Interviewer: This site sets hydrophobic side chains among charged ones, so a binder must cover the former without leaving the latter unpaired. The target is a cupin type-2 domain-containing protein from unclassified Acidobacteriota: MMLLMRIDRWDVRRDGPLSEAALQRKLQALGYQVTARTYSSGSASPTCTDSKERIEAVVHGLVKVSIDGEAAILTAGDVVYVPRGAVRRVEVVGTNSAHCLEAVYQTDEDEVA

The starting antibody Fv is: VH: QVQLVQSGAEVKKPGSSVKVSCKASGGFFFHQRISWVRQAPGQGLEWMGWIRMVNGRANYAQKFQGRVIITADESSNTAYMELNSLKSEDTAVYYCAKIHFYLPDQSKSNSIYVFDIWGQGTMVTVSS VL: DIVLTQTPLSLPVSLGDQASISCRSSQSLVLSDGSDGLHWYLQKPGQSPKLLIYKASNRESGVPDRFSGSGSGTDFTLKISRVEAEDLGVYFCSQGRSRKWFTFGAGTKLELK

Computed backbone of the complex, before any changes:
């Protein structure tokens, strides 16, 4: 089974005006610890995996996000889920920098009922 | 804003099962954690379990372990709660509720869960 | 399990009265940042519960300032400075940590005399 990229898009009528603070609050309310990251034009993250689930979210700019061999172009207000252990890479597209929020799921999947 | 709409009331016989649905709208749903809480007539609230929509992983209150199954259908943005081997004491209103986290810092003790959005409730009556 | 004990179970009032509802926890609810993980919900007649107060004293958005929460550790109080008709219903205290423990008090019914 091929994992489909799970992308959610900010909708101003639903979510209100887009801002870094608003996007951060939304992700925090979902249980994520959020940090900001700015990518210089022409840069890319290392290809990596993580033991924790993540979200990559775009505040402004244009990035290509690759997850386990699938890729999508994201722009302001786009949010993509990165499963635990997935192979991930983020690349800036075009000539401008990109400002992103990187969210790490911080809780309790390690707790077994 | 997220809205949760539940399936309609059900009348069941002892020993049978019930499956209640909870359909979410309003976006970002597959990131959500959905809890199930029940309320017997004239009684308080009792937490049954939760599911993370995105990965289908469920956790159950110990009282319900082995009798309740919580599942999710991401394509329809719907969570389900199935309760098996029904008894008359399972007569209750069953609510789904969305979890909201208050995580102001990184401390493991600061993870706070509240139920900020609730479905309208589903009455399940178990009678002979 | 953490047990939450509410008193009184029934609180008859006249409109305009002050009301005070107590919640006692069997264990301390103090978090590492010094705040308390005790929350209040109101269930109006015929409706589902709604979040009123979180972390002992913080009003949820849209909650009138006549509602106030106080207390710490094991003893918590919800106060209504002037009861209005829309405040009638059942009040529940609750606690919920990222672990598998969500518990509720038995409820306090605020009703007209």

How should I read what follows?

Designer: Every structure and outcome is computed, not measured. H: and L: mark the binder's heavy and light chains, and unprefixed residues are the target's. Numbering is sequential along each chain. Each mutant is built on the incumbent, the best design so far, and compared with it.

Interviewer: Explain what H:F28->W + H:S111->P does to binding.

Designer: It is predicted to enhance binding, and becomes the incumbent. In CDR-H1, the tryptophan keeps the phenylalanine's packing on D8, K26 and V79, trading W10 and R14 for L30. A hydrogen bond to the R9 backbone replaces one to D8. The larger ring plausibly suits this partly hydrophobic surface. Neither residue at H:111 makes lasting contact, but proline could stiffen CDR-H3, so credit is uncertain.

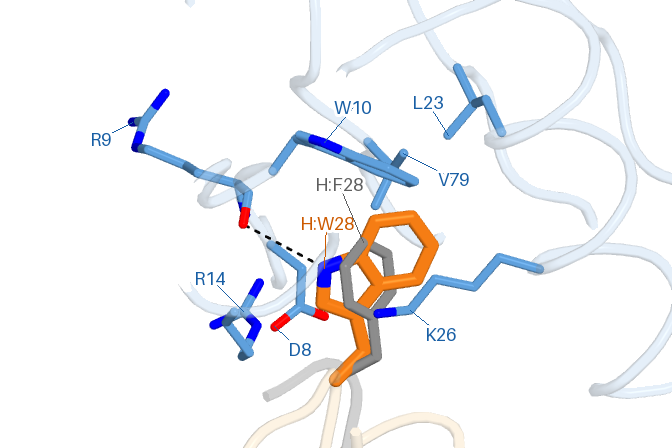
H:F28->W near D8, K26 and V79, with the old side chain gray, the new one orange and target residues blue. Each close-up shows one of several predicted models, with close polar atoms joined by dashes; the description keeps to bonds found in a majority of the models.

Interviewer: Should I expect H:I99->L + H:L103->Q to leave binding intact, or change it?

Designer: Expect a change for the worse. In CDR-H3, H:I99 grazes A29, and H:L103 grazes G31, Y32 and Q106. Neither replacement holds a contact, so even light hydrophobic touches may matter.

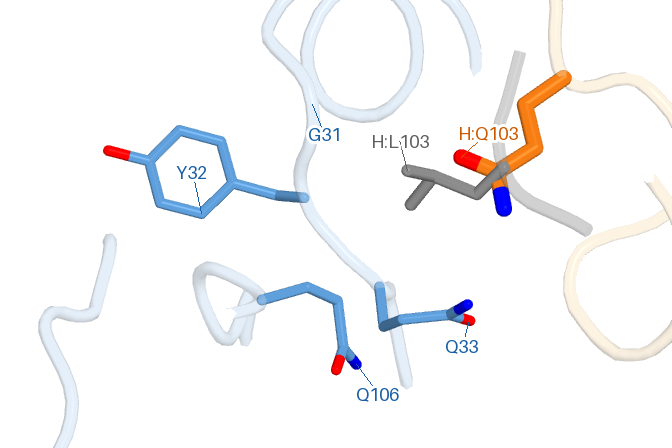
H:L103->Q with G31, Y32, Q33 and Q106.

Interviewer: Does H:V54->K + H:F101->W + H:L103->S weaken or strengthen binding?

Designer: It weakens predicted binding greatly, leaving no reliable pose to inspect. In the incumbent, H:V54 of CDR-H2 rests on Y81, while H:F101 covers A29, L30 and G31 and bonds backbone to backbone with A29. Added charge, extra bulk or the lost leucine could each be responsible.

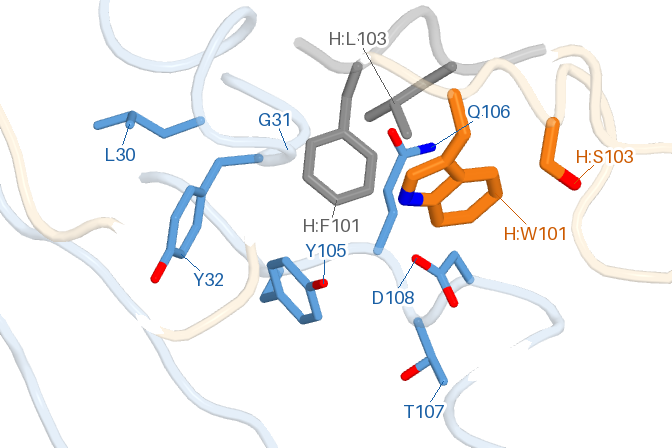
H:F101->W + H:L103->S with L30, G31, Y32 and Y105.

Interviewer: Statement: H:W28->M + L:R99->V would impair recognition. True?

Designer: True, in the prediction. Methionine lies against W10 and K26 but gives up D8, L30, V79 and the R9 hydrogen bond. In CDR-L3, valine loses the arginine's salt bridge to E109. New contact between L:K100 and D110 apparently doesn't compensate.

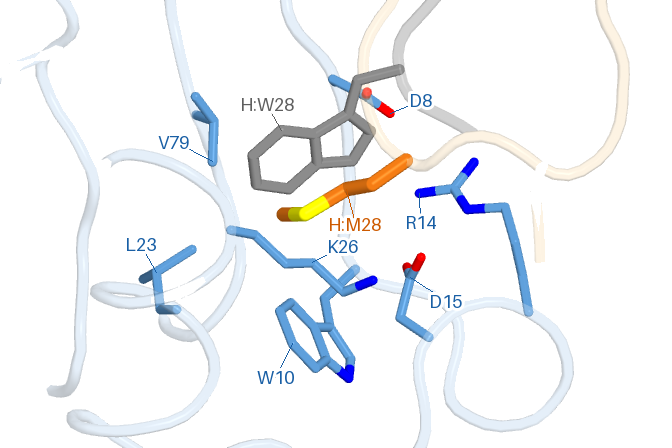
H:W28->M with D8, W10, K26 and V79.

Interviewer: Claim: the H:R33->Q + H:N59->I + L:R99->V mutant binds better than the incumbent. Agree?

Designer: Disagree; it is modelled to bind worse. H:33 exchanges its hydrogen bond to Y105 for one to the L30 backbone. H:59 loses its bond to the D110 backbone and leans on E111 instead. The E109 salt bridge and the R9 bond also go. Removing polar partners for the target's acidic tail may be costly.

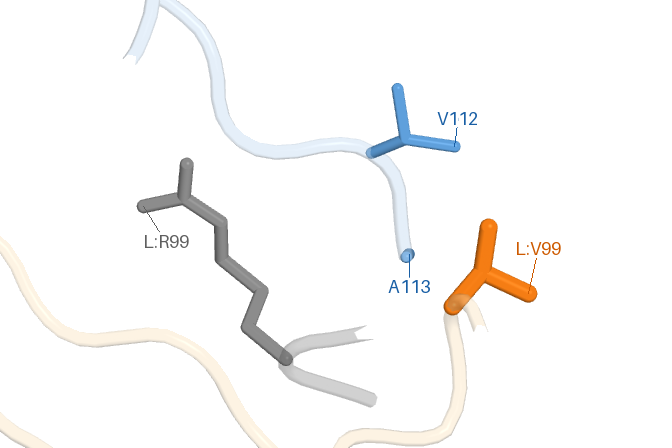
L:R99->V with V112 and A113, the old binder laid onto the new pose.

Interviewer: What does H:R52->G + H:N55->W + H:N110->E do?

Designer: It sharply impairs predicted binding, and the placement becomes uncertain. H:R52 normally hydrogen-bonds to Y32, pairs with E53 and lies against Y105, none of which glycine can reproduce. That makes it my first suspect, since H:N55 only brushes E53 and H:N110 has no lasting contact, but the edits aren't separated.

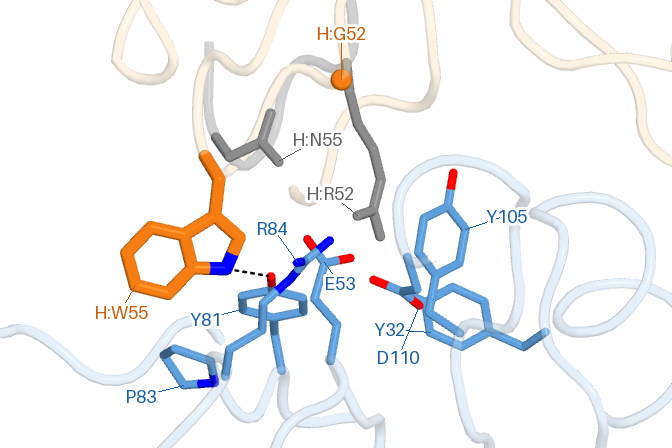
H:R52->G + H:N55->W with Y32, E53, Y81 and Y105.

Interviewer: Would H:H31->R + H:R57->K + H:L103->T leave binding intact?

Designer: No, the prediction is much worse. Arginine keeps the histidine's packing on L30, I55 and Y81, turns its D8 hydrogen bond into a salt bridge, and bonds to the R6 backbone. H:57 stays against E111, H:T103 merely grazes Q28, and the R9 bond disappears. These contacts don't explain so large a drop, though burying charge beside hydrophobic residues could contribute.

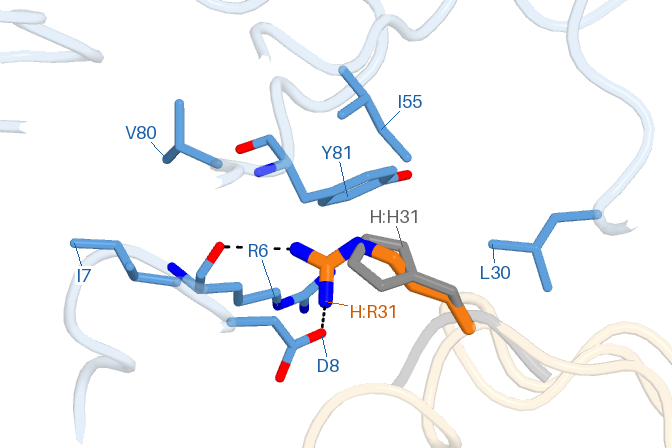
H:H31->R with R6, D8, L30, I55 and Y81.

Interviewer: Is binding weaker or stronger with H:H31->R + H:R52->V + H:L103->M?

Designer: Far weaker, as computed, with no trustworthy pose. Methionine keeps H:103 hydrophobic, but valine cannot replace the bonds from H:R52 to Y32 and E53, and arginine again occupies H:31. Both of those positions remain suspects.

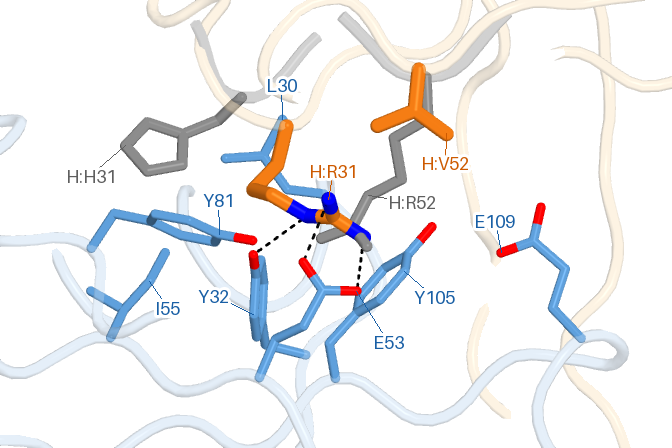
H:H31->R + H:R52->V with L30, Y32, E53 and Y81.

Interviewer: Statement: H:G27->Y + H:W28->F + H:L103->R would impair recognition. True?

Designer: Yes, predicted recognition suffers. The pose shifts, and tyrosine, replacing a glycine that just touches R14, packs on D8 and R14 and hydrogen-bonds to D8 and K26. H:F28 loses steady contact, while H:R103 only skims the surface. Hydrogen bonds form elsewhere, to E53 and the V34 backbone, yet seem not to repay the tryptophan's lost packing.

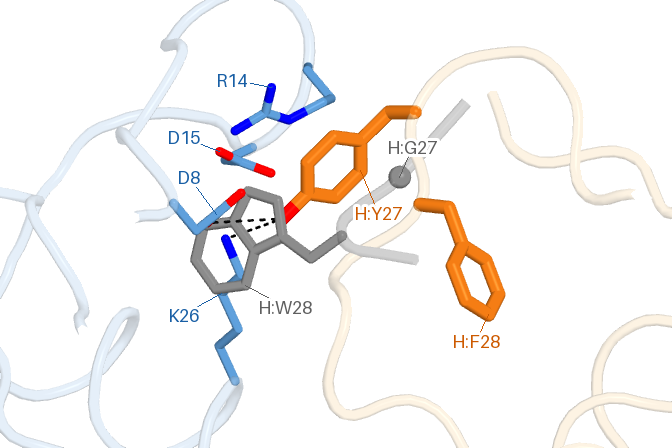
H:G27->Y + H:W28->F with D8, R14, D15 and K26, the old binder laid onto the new pose.

Interviewer: Claim: H:W28->T + H:F101->L makes a better binder. Agree?

Designer: Disagree; it is expected to bind far worse. Threonine hardly reaches D8 and R14. Leucine keeps only G31, losing A29, L30 and the backbone hydrogen bond. Both rings cover L30 in the incumbent, so shrinking them together probably strips away central hydrophobic contact.

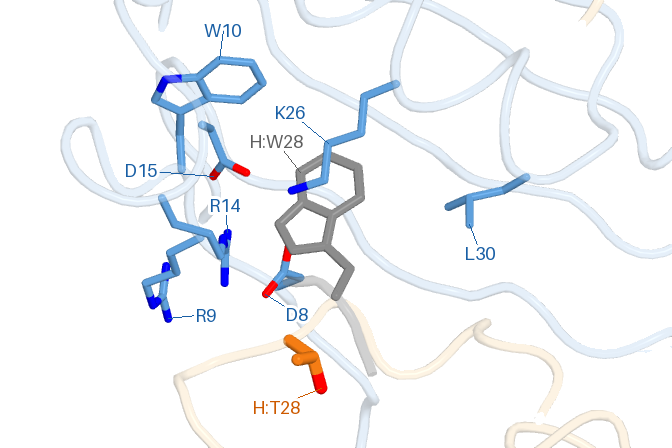
H:W28->T with D8, R14, K26 and L30.

Interviewer: Explain the effect of H:Q32->E + H:L103->G + H:N110->D.

Designer: It impairs modelled binding. Glutamate presses on L30, which glutamine only brushes, and a carboxylate is a poor partner for leucine. H:G103 loses contact, and H:110 still has none. H:F101 also leaves L30 and the R9 bond goes, suggesting that the disturbance spreads.

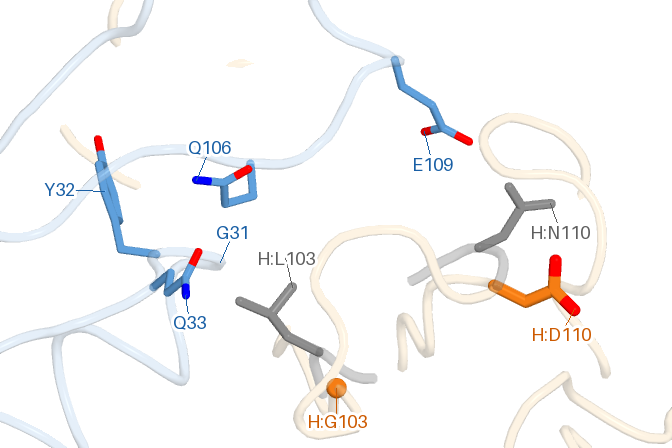
H:L103->G + H:N110->D with G31, Y32, Q33 and Q106.

Interviewer: Should I expect H:V54->D + L:K100->F to change binding?

Designer: Yes, expect it to be much worse, without a dependable pose. L:K100 has no steady contact to lose, whereas H:V54 sits on Y81. Mutants with either charge at H:54 fare badly, so I infer a preference for a nonpolar residue, though neither edit comes alone.

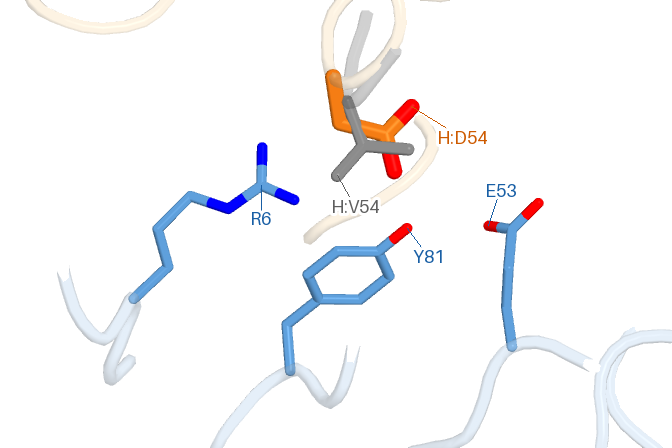
H:V54->D with R6, E53 and Y81.

Interviewer: Does H:G26->W + H:H31->G + H:N59->R weaken or strengthen binding?

Designer: It weakens it, in the prediction. H:26 moves from brushing R14 to packing on R13, and H:R59 retains the bond to the D110 backbone. Glycine at H:31 abandons D8, I55 and Y81 and scarcely meets L30, and the R9 bond is lost. H:F30 spreads onto I55, V79 and V80, perhaps only partly filling the gap.

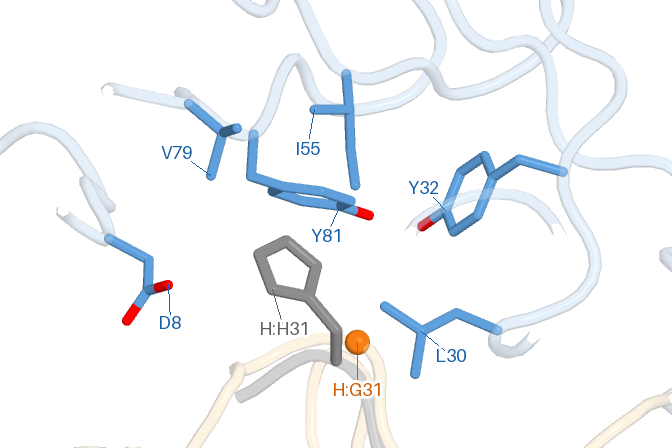
H:H31->G with D8, L30, I55 and Y81.

Interviewer: Statement: H:H31->L + H:M53->P + L:G37->A would impair recognition. True?

Designer: Not true; predicted recognition improves, and this becomes the incumbent. Leucine forfeits the histidine's bond to D8 but stays against L30, I55 and Y81, whose nonpolar surfaces should suit it. H:53 and L:37 make no steady contact before or after. Proline may reshape CDR-H2, since neighbouring H:V54 now packs on R6 and bonds to it through its backbone. The R9 bond vanishes here too, so it looks dispensable.

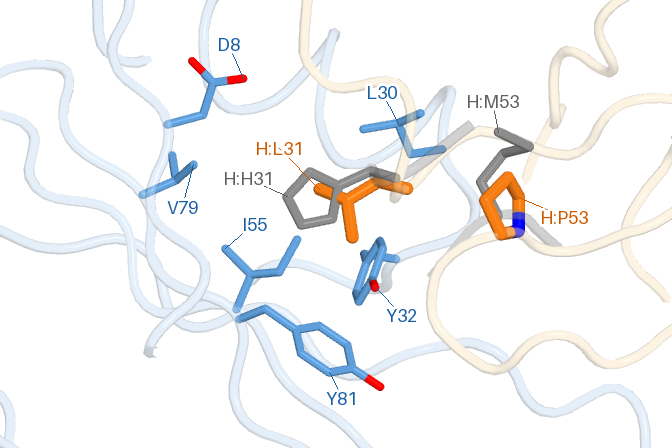
H:H31->L + H:M53->P with D8, L30, I55 and Y81.

Interviewer: Claim: H:S109->Y + H:V114->A + L:R99->M beats that incumbent. Agree?

Designer: Agree; it is predicted to bind better and is carried forward. Where serine has no lasting contact, tyrosine lies against Q33, Q106 and T107 and hydrogen-bonds to the G31 backbone. Methionine settles on E111, whereas arginine by now only skims D108 through E111. H:114 stays out of contact, and H:R52 loses a hydrogen bond to Y105. The added contacts probably outweigh that loss, though no edit is isolated.

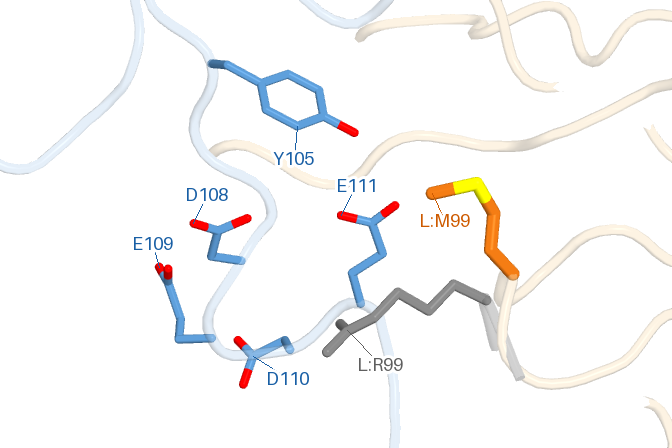
L:R99->M with D108, E109, D110 and E111.

Interviewer: Which design is best overall?

Designer: That last mutant, with a confidently modelled interface and far better predicted binding than the start. It carries H:F28->W + H:H31->L + H:M53->P + H:S109->Y + H:S111->P + H:V114->A + L:G37->A + L:R99->M.

Its sequence is: VH: QVQLVQSGAEVKKPGSSVKVSCKASGGWFFLQRISWVRQAPGQGLEWMGWIRPVNGRANYAQKFQGRVIITADESSNTAYMELNSLKSEDTAVYYCAKIHFYLPDQSKYNPIYAFDIWGQGTMVTVSS VL: DIVLTQTPLSLPVSLGDQASISCRSSQSLVLSDGSDALHWYLQKPGQSPKLLIYKASNRESGVPDRFSGSGSGTDFTLKISRVEAEDLGVYFCSQGRSMKWFTFGAGTKLELK

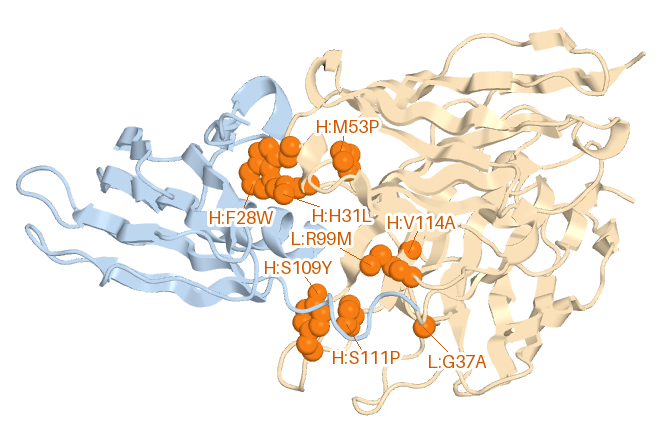
The whole final complex, with the target pale blue, the binder pale orange and side chains that differ from the start as orange spheres.

Interviewer: So what does this target want?

Designer: With the caution that every edit comes in company, the predictions favor a hydrophobic centre around L30. That means a large aromatic at H:28 reaching L23, L27 and V79, leucine at H:31 against I55 and Y81, and phenylalanine at H:101 over A29 through G31. H:F30 and H:V54 cover R6 and Y81, while H:L103 and H:Y109 extend the packing around G31.

They favor charges with partners: H:R52 with E53, H:R33 with E111, and framework H:E74 with R6. They disfavor shrinking H:28, arginine or glycine at H:31, charge at H:54, and replacing H:R52, H:F101 or H:L103. A new salt bridge or hydrogen bond is not enough by itself to improve predicted binding.